User: The target is a MULE domain-containing protein.

Target sequence: MKAEDFLLVIMNASQKDMLKFYGNDTICLDFTHRMNAYGFDLATLLVLDDKREGYPAAFILSNRQDSTALKLAFAAIKDHTCIAPKALMTDDTESFF

Starting minibinder sequence: QLIPEFPYVEINAEYLYRIRIFIIYKDGTEQFVYEILRDPYEKKPITQDFLMSGKNMKVKIVIDYINGSKEIFVELKSKYKKLQ

Structure prediction before any mutation:
Amino acid sequence: MKAEDFLLVIMNASQKDMLKFYGNDTICLDFTHRMNAYGFDLATLLVLDDKREGYPAAFILSNRQDSTALKLAFAAIKDHTCIAPKALMTDDTESFF
Amino acid sequence: QLIPEFPYVEINAEYLYRIRIFIIYKDGTEQFVYEILRDPYEKKPITQDFLMSGKNMKVKIVIDYINGSKEIFVELKSKYKKLQ
Repeated sequence: MKAEDFLLVIMNASQKDMLKFYGNDTICLDFTHRMNAYGFDLATLLVLDDKREGYPAAFILSNRQDSTALKLAFAAIKDHTCIAPKALMTDDTESFF
Repeated sequence: QLIPEFPYVEINAEYLYRIRIFIIYKDGTEQFVYEILRDPYEKKPITQDFLMSGKNMKVKIVIDYINGSKEIFVELKSKYKKLQ
């Protein structure tokens, strides 16, 4: 089987609005290393609202949680939502954009 | 310069209660990926976006309404565009 990396980014209208309003400053990436029953890992892209609290503005499902998958997810979100974040915060030093 | 393209699906609908997402591999096997459940009698339209990347596979999105279902198929392959 030649199945390769798979990436799915999930957003609703409210999440897209929050990206529009708060996605051009600092964004955060939270790694939830919970495998669901189907073998996919979840990451959450957080924006910081005007109270400096995290809002989950996108959900990212992948069969890999490495820097390549995260770079693709960020590229997809930036291309789709036209955000230009100034900074990325993460708890994983290997996960850069 | 080349940058990746990401297939995109937006669902705007009333009276749906479930969206299911499957990968279809080249050998024809299907793998369940994700589902979203909602109240089908919520009268406001739902907007749900999916961005996808992959190669040598298709994504099947099944939209379940109270009176029927619709399928959307998206072919995933490595695709790049020139940056102008």

All structures and outcomes here are computed predictions, not laboratory measurements.

Binder Ser78 sits in a loop with no steady target contact. Suppose Ser78Lys were present. Would predicted binding be poorer?

Expert: No, it is predicted to be better, and this design becomes the parent. Lys78 only grazes target Leu72, while binder Gln48 gains target Asn12 and binder Tyr25 loses target Ala3. These small changes don't clearly explain the gain.

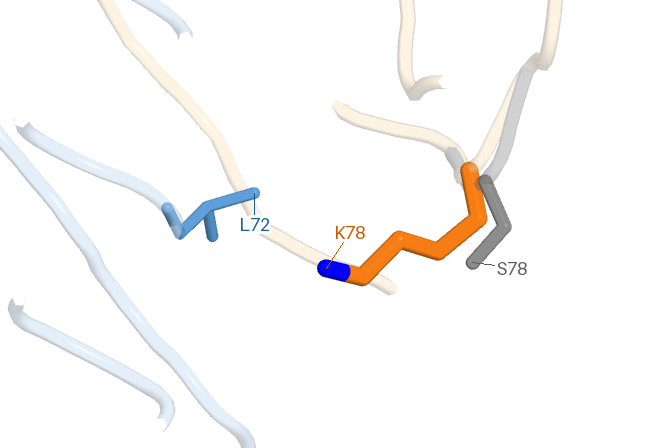
Ser78Lys beside target Leu72, with the old side chain gray, the new one orange and the target's residues blue. The close-ups each come from a single predicted structure, whose polar contacts are dashed; only those that persist from model to model count as bonds in the text.

User: Binder Phe6, in a loop, rests against target Leu72, Ala75 and Ala76. What is the expected outcome of Phe6Arg?

Expert: Binding is likely impaired, so the parent stays. Arg6 finds no steady partner. Binder Met52 gains target Leu8, but binder Tyr8 leaves target His80 and binder Lys81 loses its salt bridge to target Asp79. A charged side chain probably suits this nonpolar helix face poorly.

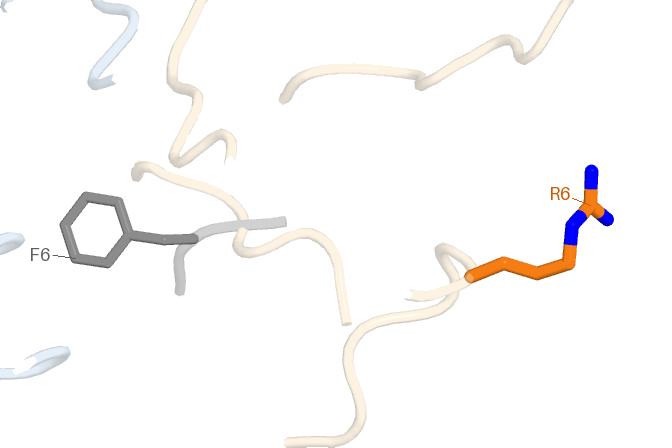
Phe6Arg, with the old binder laid onto the new pose and no target residue close enough to draw.

User: Binder Phe32, on strand 4, brushes target Phe40. Does Phe32Leu cost any binding?

Expert: No, predicted binding holds, though without a gain the parent stays. Leu32 lies against target Tyr38, and small contact gains and losses elsewhere may cancel. The ring seems dispensable.

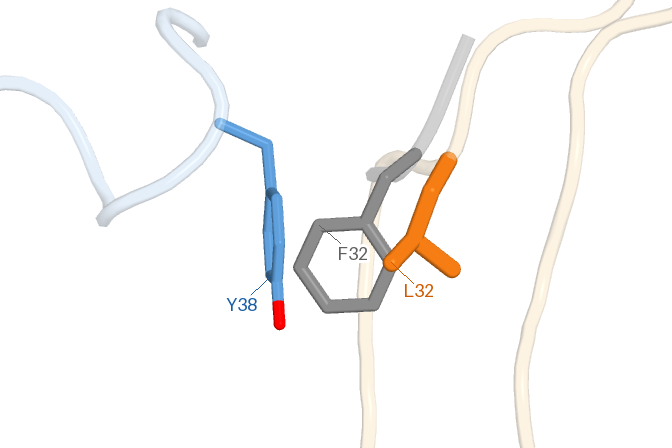
Phe32Leu with target Tyr38.

User: Binder Leu51, on strand 5, pairs backbones with target Val9 and nestles among target Val9, Met11, Ala76 and His80. Would Leu51His make a poorer binder?

Expert: Yes, a poorer one is predicted. His51 keeps the backbone pairing and both touches and hydrogen-bonds to target His80, but loses the other packing. A polar bond apparently cannot make up for leucine's fit in this largely hydrophobic pocket.

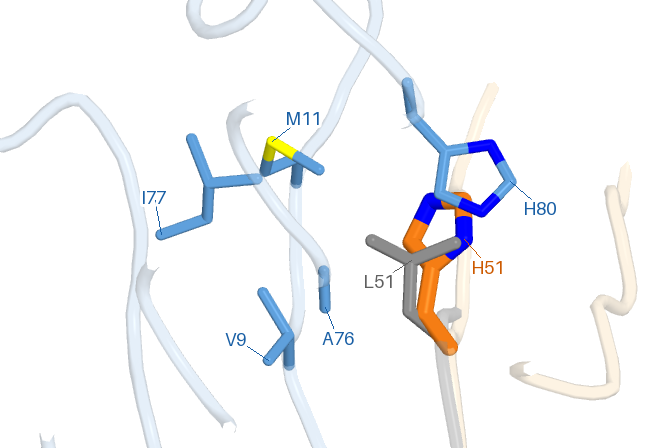
Leu51His among target Val9, Met11, Ala76, Ile77 and His80.

User: Binder Ile23, on strand 3, contacts target Phe6 and Phe40. How is Ile23Val expected to compare with the parent?

Expert: It is likely comparable, and is not carried forward. Val23 still reaches target Phe6 but no longer packs against Phe40, so a slightly smaller hydrophobic residue seems sufficient.

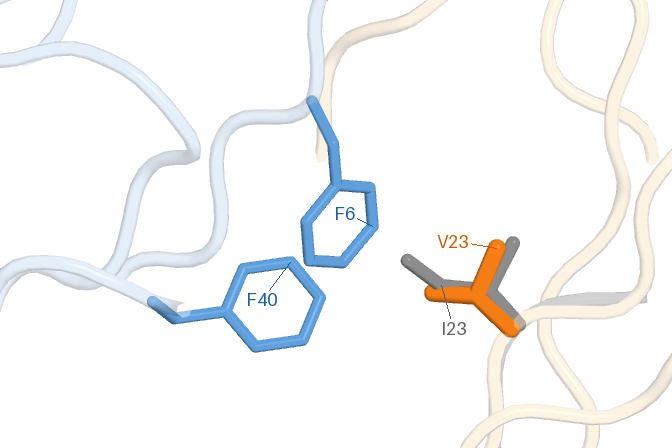
Ile23Val with target Phe6 and Phe40.

User: Binder Asn56, on strand 6, makes only glancing contact with target Glu4. Does Asn56Ala cost us anything?

Expert: Yes, predicted binding falls sharply, and the binder can no longer be placed reliably on the target. The faint original contact doesn't explain this. Asparagine might support the binder's local shape.

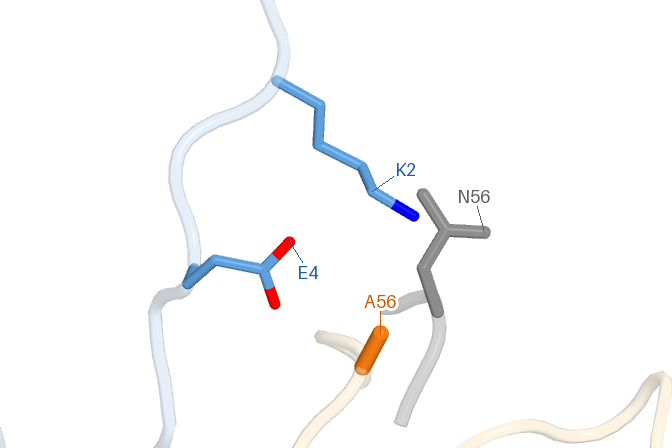
Asn56Ala with target Lys2 and Glu4.

User: Suppose Phe32Gln replaced the binder ring that skims target Phe40. Would binding be poorer?

Expert: No, it is predicted to be about as good, and the parent stays. Gln32 leans on target Tyr38 and hydrogen-bonds to it. With both leucine and glutamine tolerated, this position looks permissive.

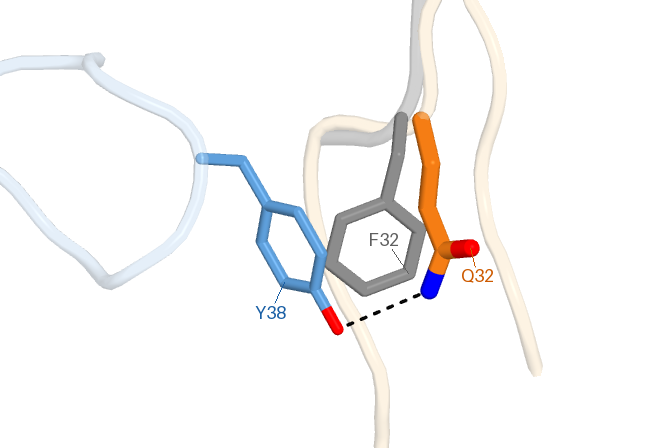
Phe32Gln with target Tyr38.

User: Binder Tyr8, on strand 2, lies against target His80. What is expected of Tyr8Pro?

Expert: Binding is likely severely impaired. Pro8 has no steady target contact, and binder Phe6 loses target Leu72, Ala75 and Ala76, although binder Met52 gains target Leu8. Removing the aromatic ring probably loosens the hold on the target helix, and proline may also distort the strand.

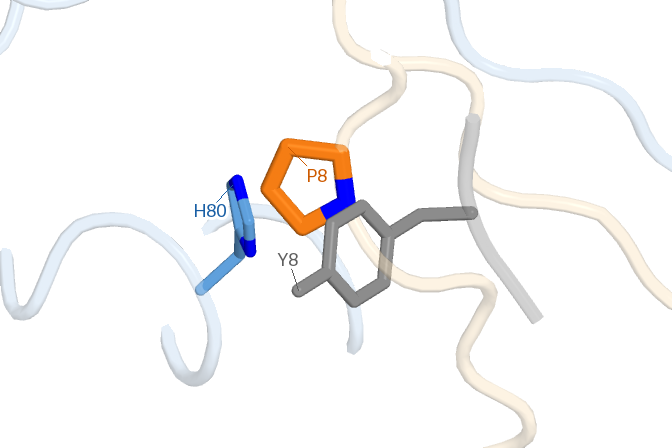
Tyr8Pro with target His80, the old binder laid onto the new pose.

User: Binder Gln31, on strand 4, hydrogen-bonds to the backbone of target Tyr38 and contacts target Phe40. Is there a cost to Gln31Ile?

Expert: No cost is predicted, and the parent is unchanged. Ile31 gives up the hydrogen bond and only grazes target Phe40, suggesting that glutamine's contacts are not essential.

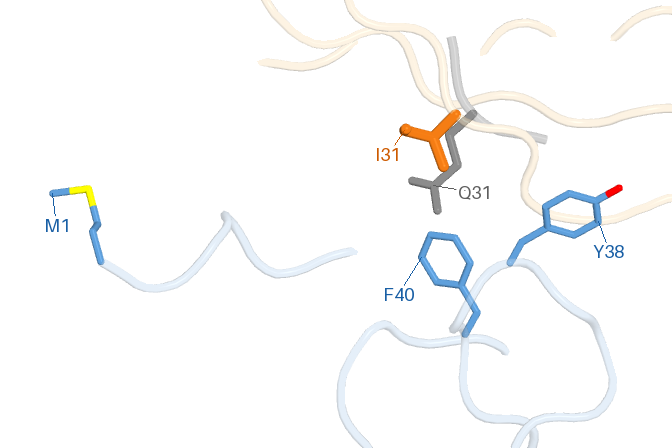
Gln31Ile with target Met1, Tyr38 and Phe40.

User: Binder Pro4, on strand 1, sits against target Leu72. With Pro4Gly, would this be a poorer binder?

Expert: Yes, it is predicted to be poorer. Gly4 makes no lasting contact, and the salt bridge from binder Lys81 to target Asp79 disappears. Proline probably supplies both nonpolar surface and rigidity that glycine lacks.

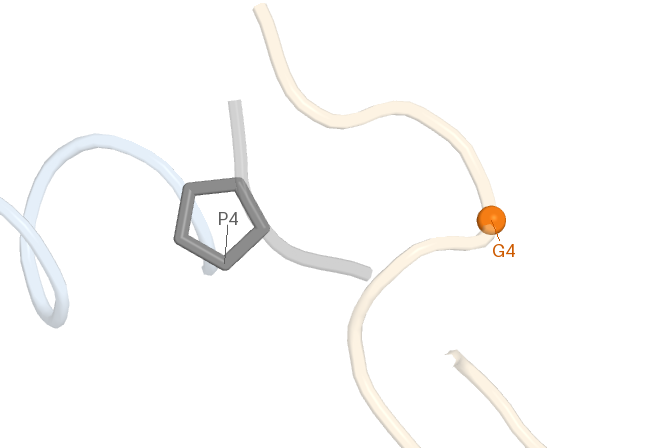
Pro4Gly, with the old binder laid onto the new pose and no target residue near enough to show.

User: Binder Met57, on strand 6, touches target Glu4 and Phe6. What is the expected outcome of Met57Phe?

Expert: It is likely impaired relative to the parent. Phe57 contacts target Ala3 and Phe6, and binder Tyr25 gains target Met1, Lys2 and Ala3. However, binder Val59 and Leu76 both lose target Phe6, so the rigid ring may disturb the packing around that residue.

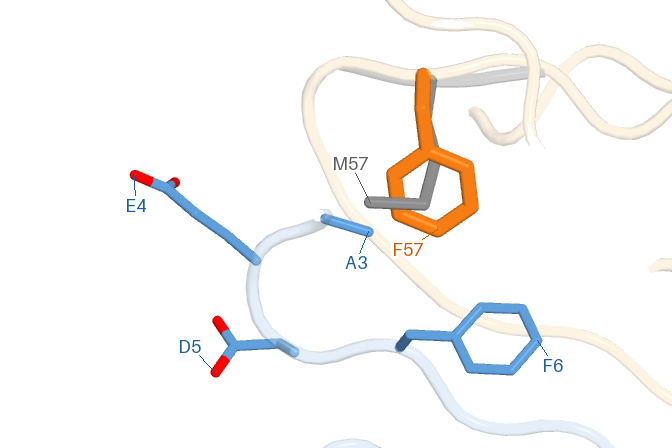
Met57Phe with target Ala3, Glu4, Asp5 and Phe6.

User: Does Met57Trp, at the same spot against target Glu4 and Phe6, cost any binding?

Expert: Yes, predicted binding drops. Trp57 meets target Phe6 and Phe40, while binder Val33 loses target Phe40 and binder Thr47 stops packing against target Ala13. Both aromatic replacements seem to displace neighbours that flexible methionine accommodates.

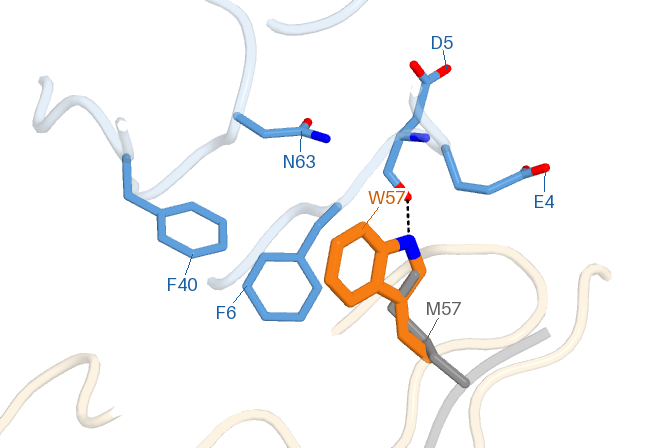
Met57Trp with target Glu4, Asp5, Phe6, Phe40 and Asn63.

User: The parent's Lys78 just reaches target Leu72. Suppose Lys78Arg were present. Would binding suffer?

Expert: No, it is predicted to be about as good, and lysine stays. Arg78 brushes target Asp5 and Leu72, and the backbone of binder Val33 gains a hydrogen bond to target Asn36. Either long, positive side chain seems acceptable.

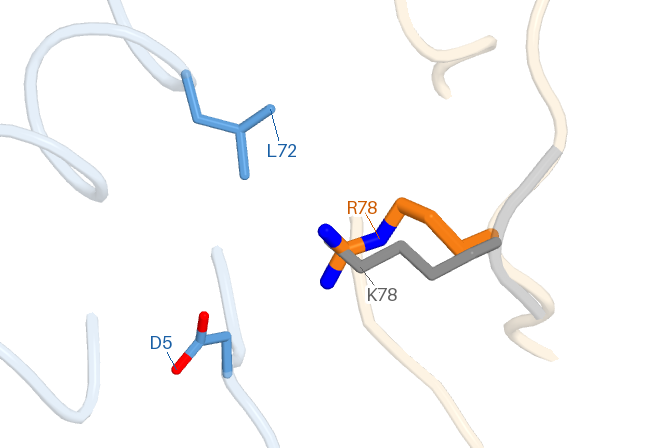
Lys78Arg with target Asp5 and Leu72.

User: Binder Ile23 still packs against target Phe6 and Phe40. What is expected of Ile23Leu?

Expert: Binding is likely comparable, so isoleucine remains. Leu23 contacts both rings, though binder Val59 loses target Phe6. The exact branching of this aliphatic side chain appears to matter little.

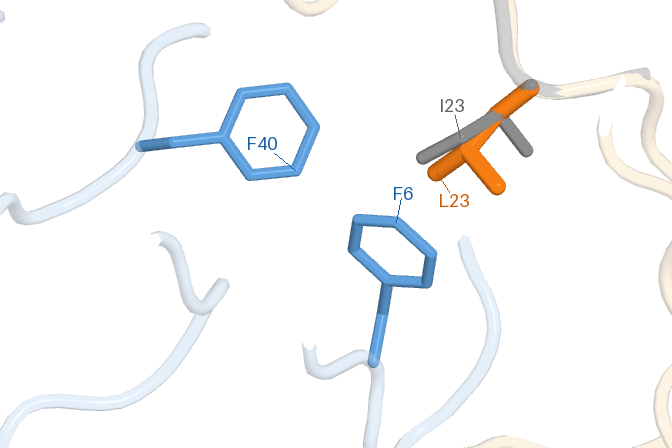
Ile23Leu with target Phe6 and Phe40.

User: Does Ile23Tyr, facing those same target rings, cost us anything?

Expert: Yes, a large loss of binding is predicted, with no dependable arrangement of the complex from which to read contacts. Since valine and leucine are tolerated, tyrosine is probably too bulky or too polar here.

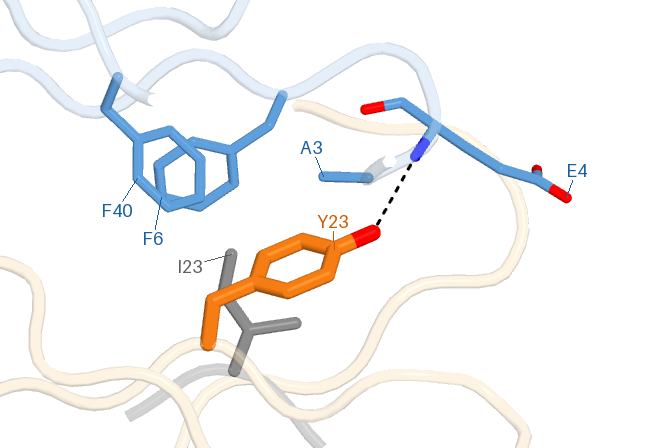
Ile23Tyr with target Ala3, Glu4, Phe6 and Phe40.

User: Suppose Tyr8Gln replaced the binder ring resting on target His80. Would the binder be poorer?

Expert: Yes, far poorer in the prediction. Gln8 has no stable partner and the binder shifts. Binder Phe6 loses target Leu72 and Ala75, and binder Thr47 loses its packing with target Ala13. Glutamine fits strands well, so the shared problem with proline is probably the missing tyrosine side chain.

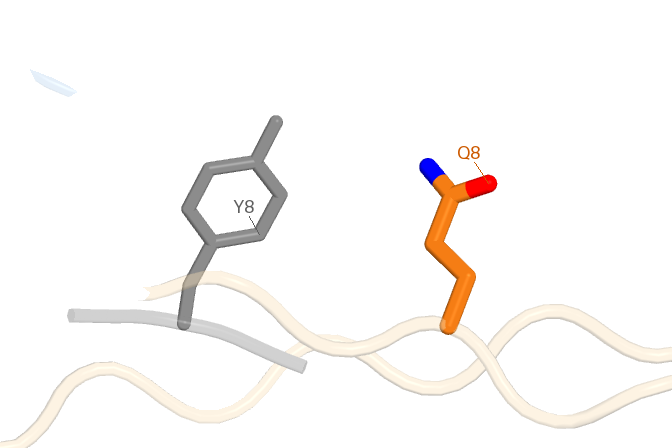
Tyr8Gln, with the old binder laid onto the new pose and no target residue within drawing range.

User: Binder Gln48, on strand 5, hydrogen-bonds to the backbone of target Met11 and touches target Asn12. How is Gln48Phe expected to fare?

Expert: Binding is likely impaired. Phe48 keeps target Asn12 but cannot make the hydrogen bond, which plausibly explains the decline. Packing is also lost between binder Phe6 and target Ala75, and between binder Thr47 and target Ala13.

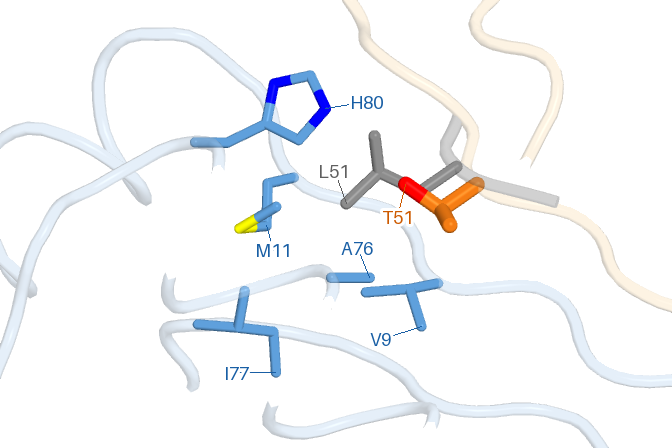
Gln48Phe with target Ile10, Met11 and Asn12.

User: Binder Ile46 lies in a loop with no steady target contact. Does Ile46Ala cost any binding?

Expert: Before that question, the order needs a correction: Leu51Thr precedes Gln48Phe, against the same parent. It replaces the binder leucine seated among target Val9, Met11, Ala76 and His80. Predicted binding is far poorer, and no reliable complex emerges. Threonine is probably too short and polar for the pocket, consistent with histidine's poor showing.

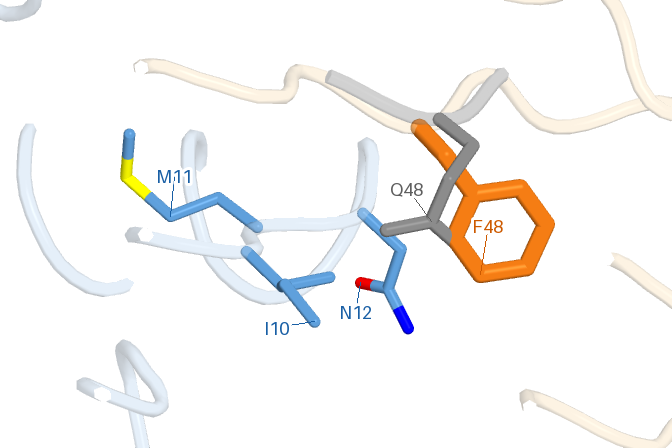
Gln48Phe with target Ile10, Met11 and Asn12, whereas the preceding close-up in fact shows Leu51Thr among target Val9, Met11, Ala76, Ile77 and His80.

User: And with Ile46Ala in that binder loop, would binding be poorer?

Expert: No, it is predicted to be better, and the replacement is kept. Ala46 only skims target Ala13, but binder Pro45 now settles against target Asn12 and Ala13, and binder Tyr8 hydrogen-bonds to target Lys16. Binder Thr47 loses its packing with target Ala13, and binder Asp49 its hydrogen bond to target His80. The smaller side chain may let the loop approach more closely.

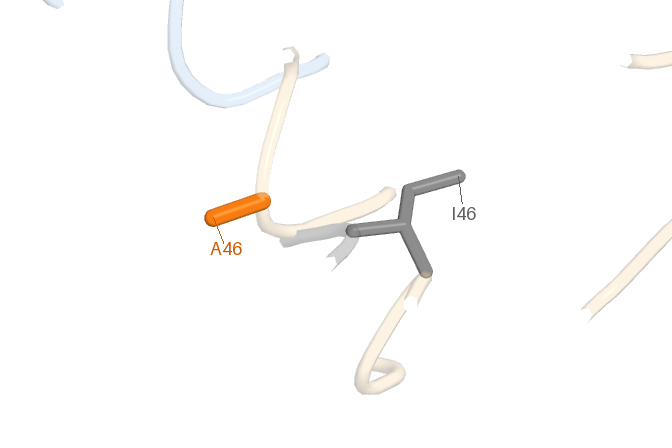
Ile46Ala, with no target residue close enough to draw.

User: Which design is best overall, and what does this target want?

Expert: The best is Ser78Lys+Ile46Ala, predicted to bind far better than the start, with a confidently modelled interface.

Final sequence: QLIPEFPYVEINAEYLYRIRIFIIYKDGTEQFVYEILRDPYEKKPATQDFLMSGKNMKVKIVIDYINGSKEIFVELKKKYKKLQ

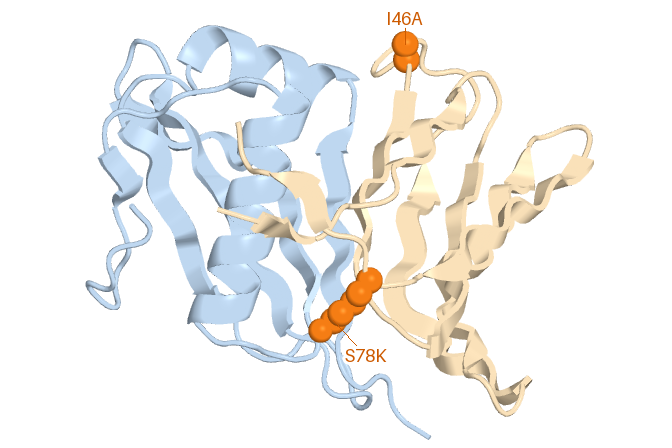
The final complex, target pale blue and binder pale orange, with the side chains of Ser78Lys+Ile46Ala as orange spheres.

The predictions favor a binder whose strand 5 pairs with the target backbone from Leu7 to Ala13. Along it, binder Leu51 fills a hydrophobic pocket, Gln48 supplies a hydrogen bond, and Asp49 forms a salt bridge with target Lys16. Binder Pro4, Phe6 and Tyr8 cover the target helix from Leu72 to His80 with their rings.

Around target Phe6 and Phe40, the predictions favor a modest aliphatic residue at binder position 23 and flexible methionine at 57. They also favor keeping binder Asn56, with small alanine at 46 and lysine or arginine at 78, while positions 31 and 32 allow some variety. They disfavor polar replacements at binder position 51, aromatics at 23, 48 or 57, and removing the native rings at 4, 6 or 8.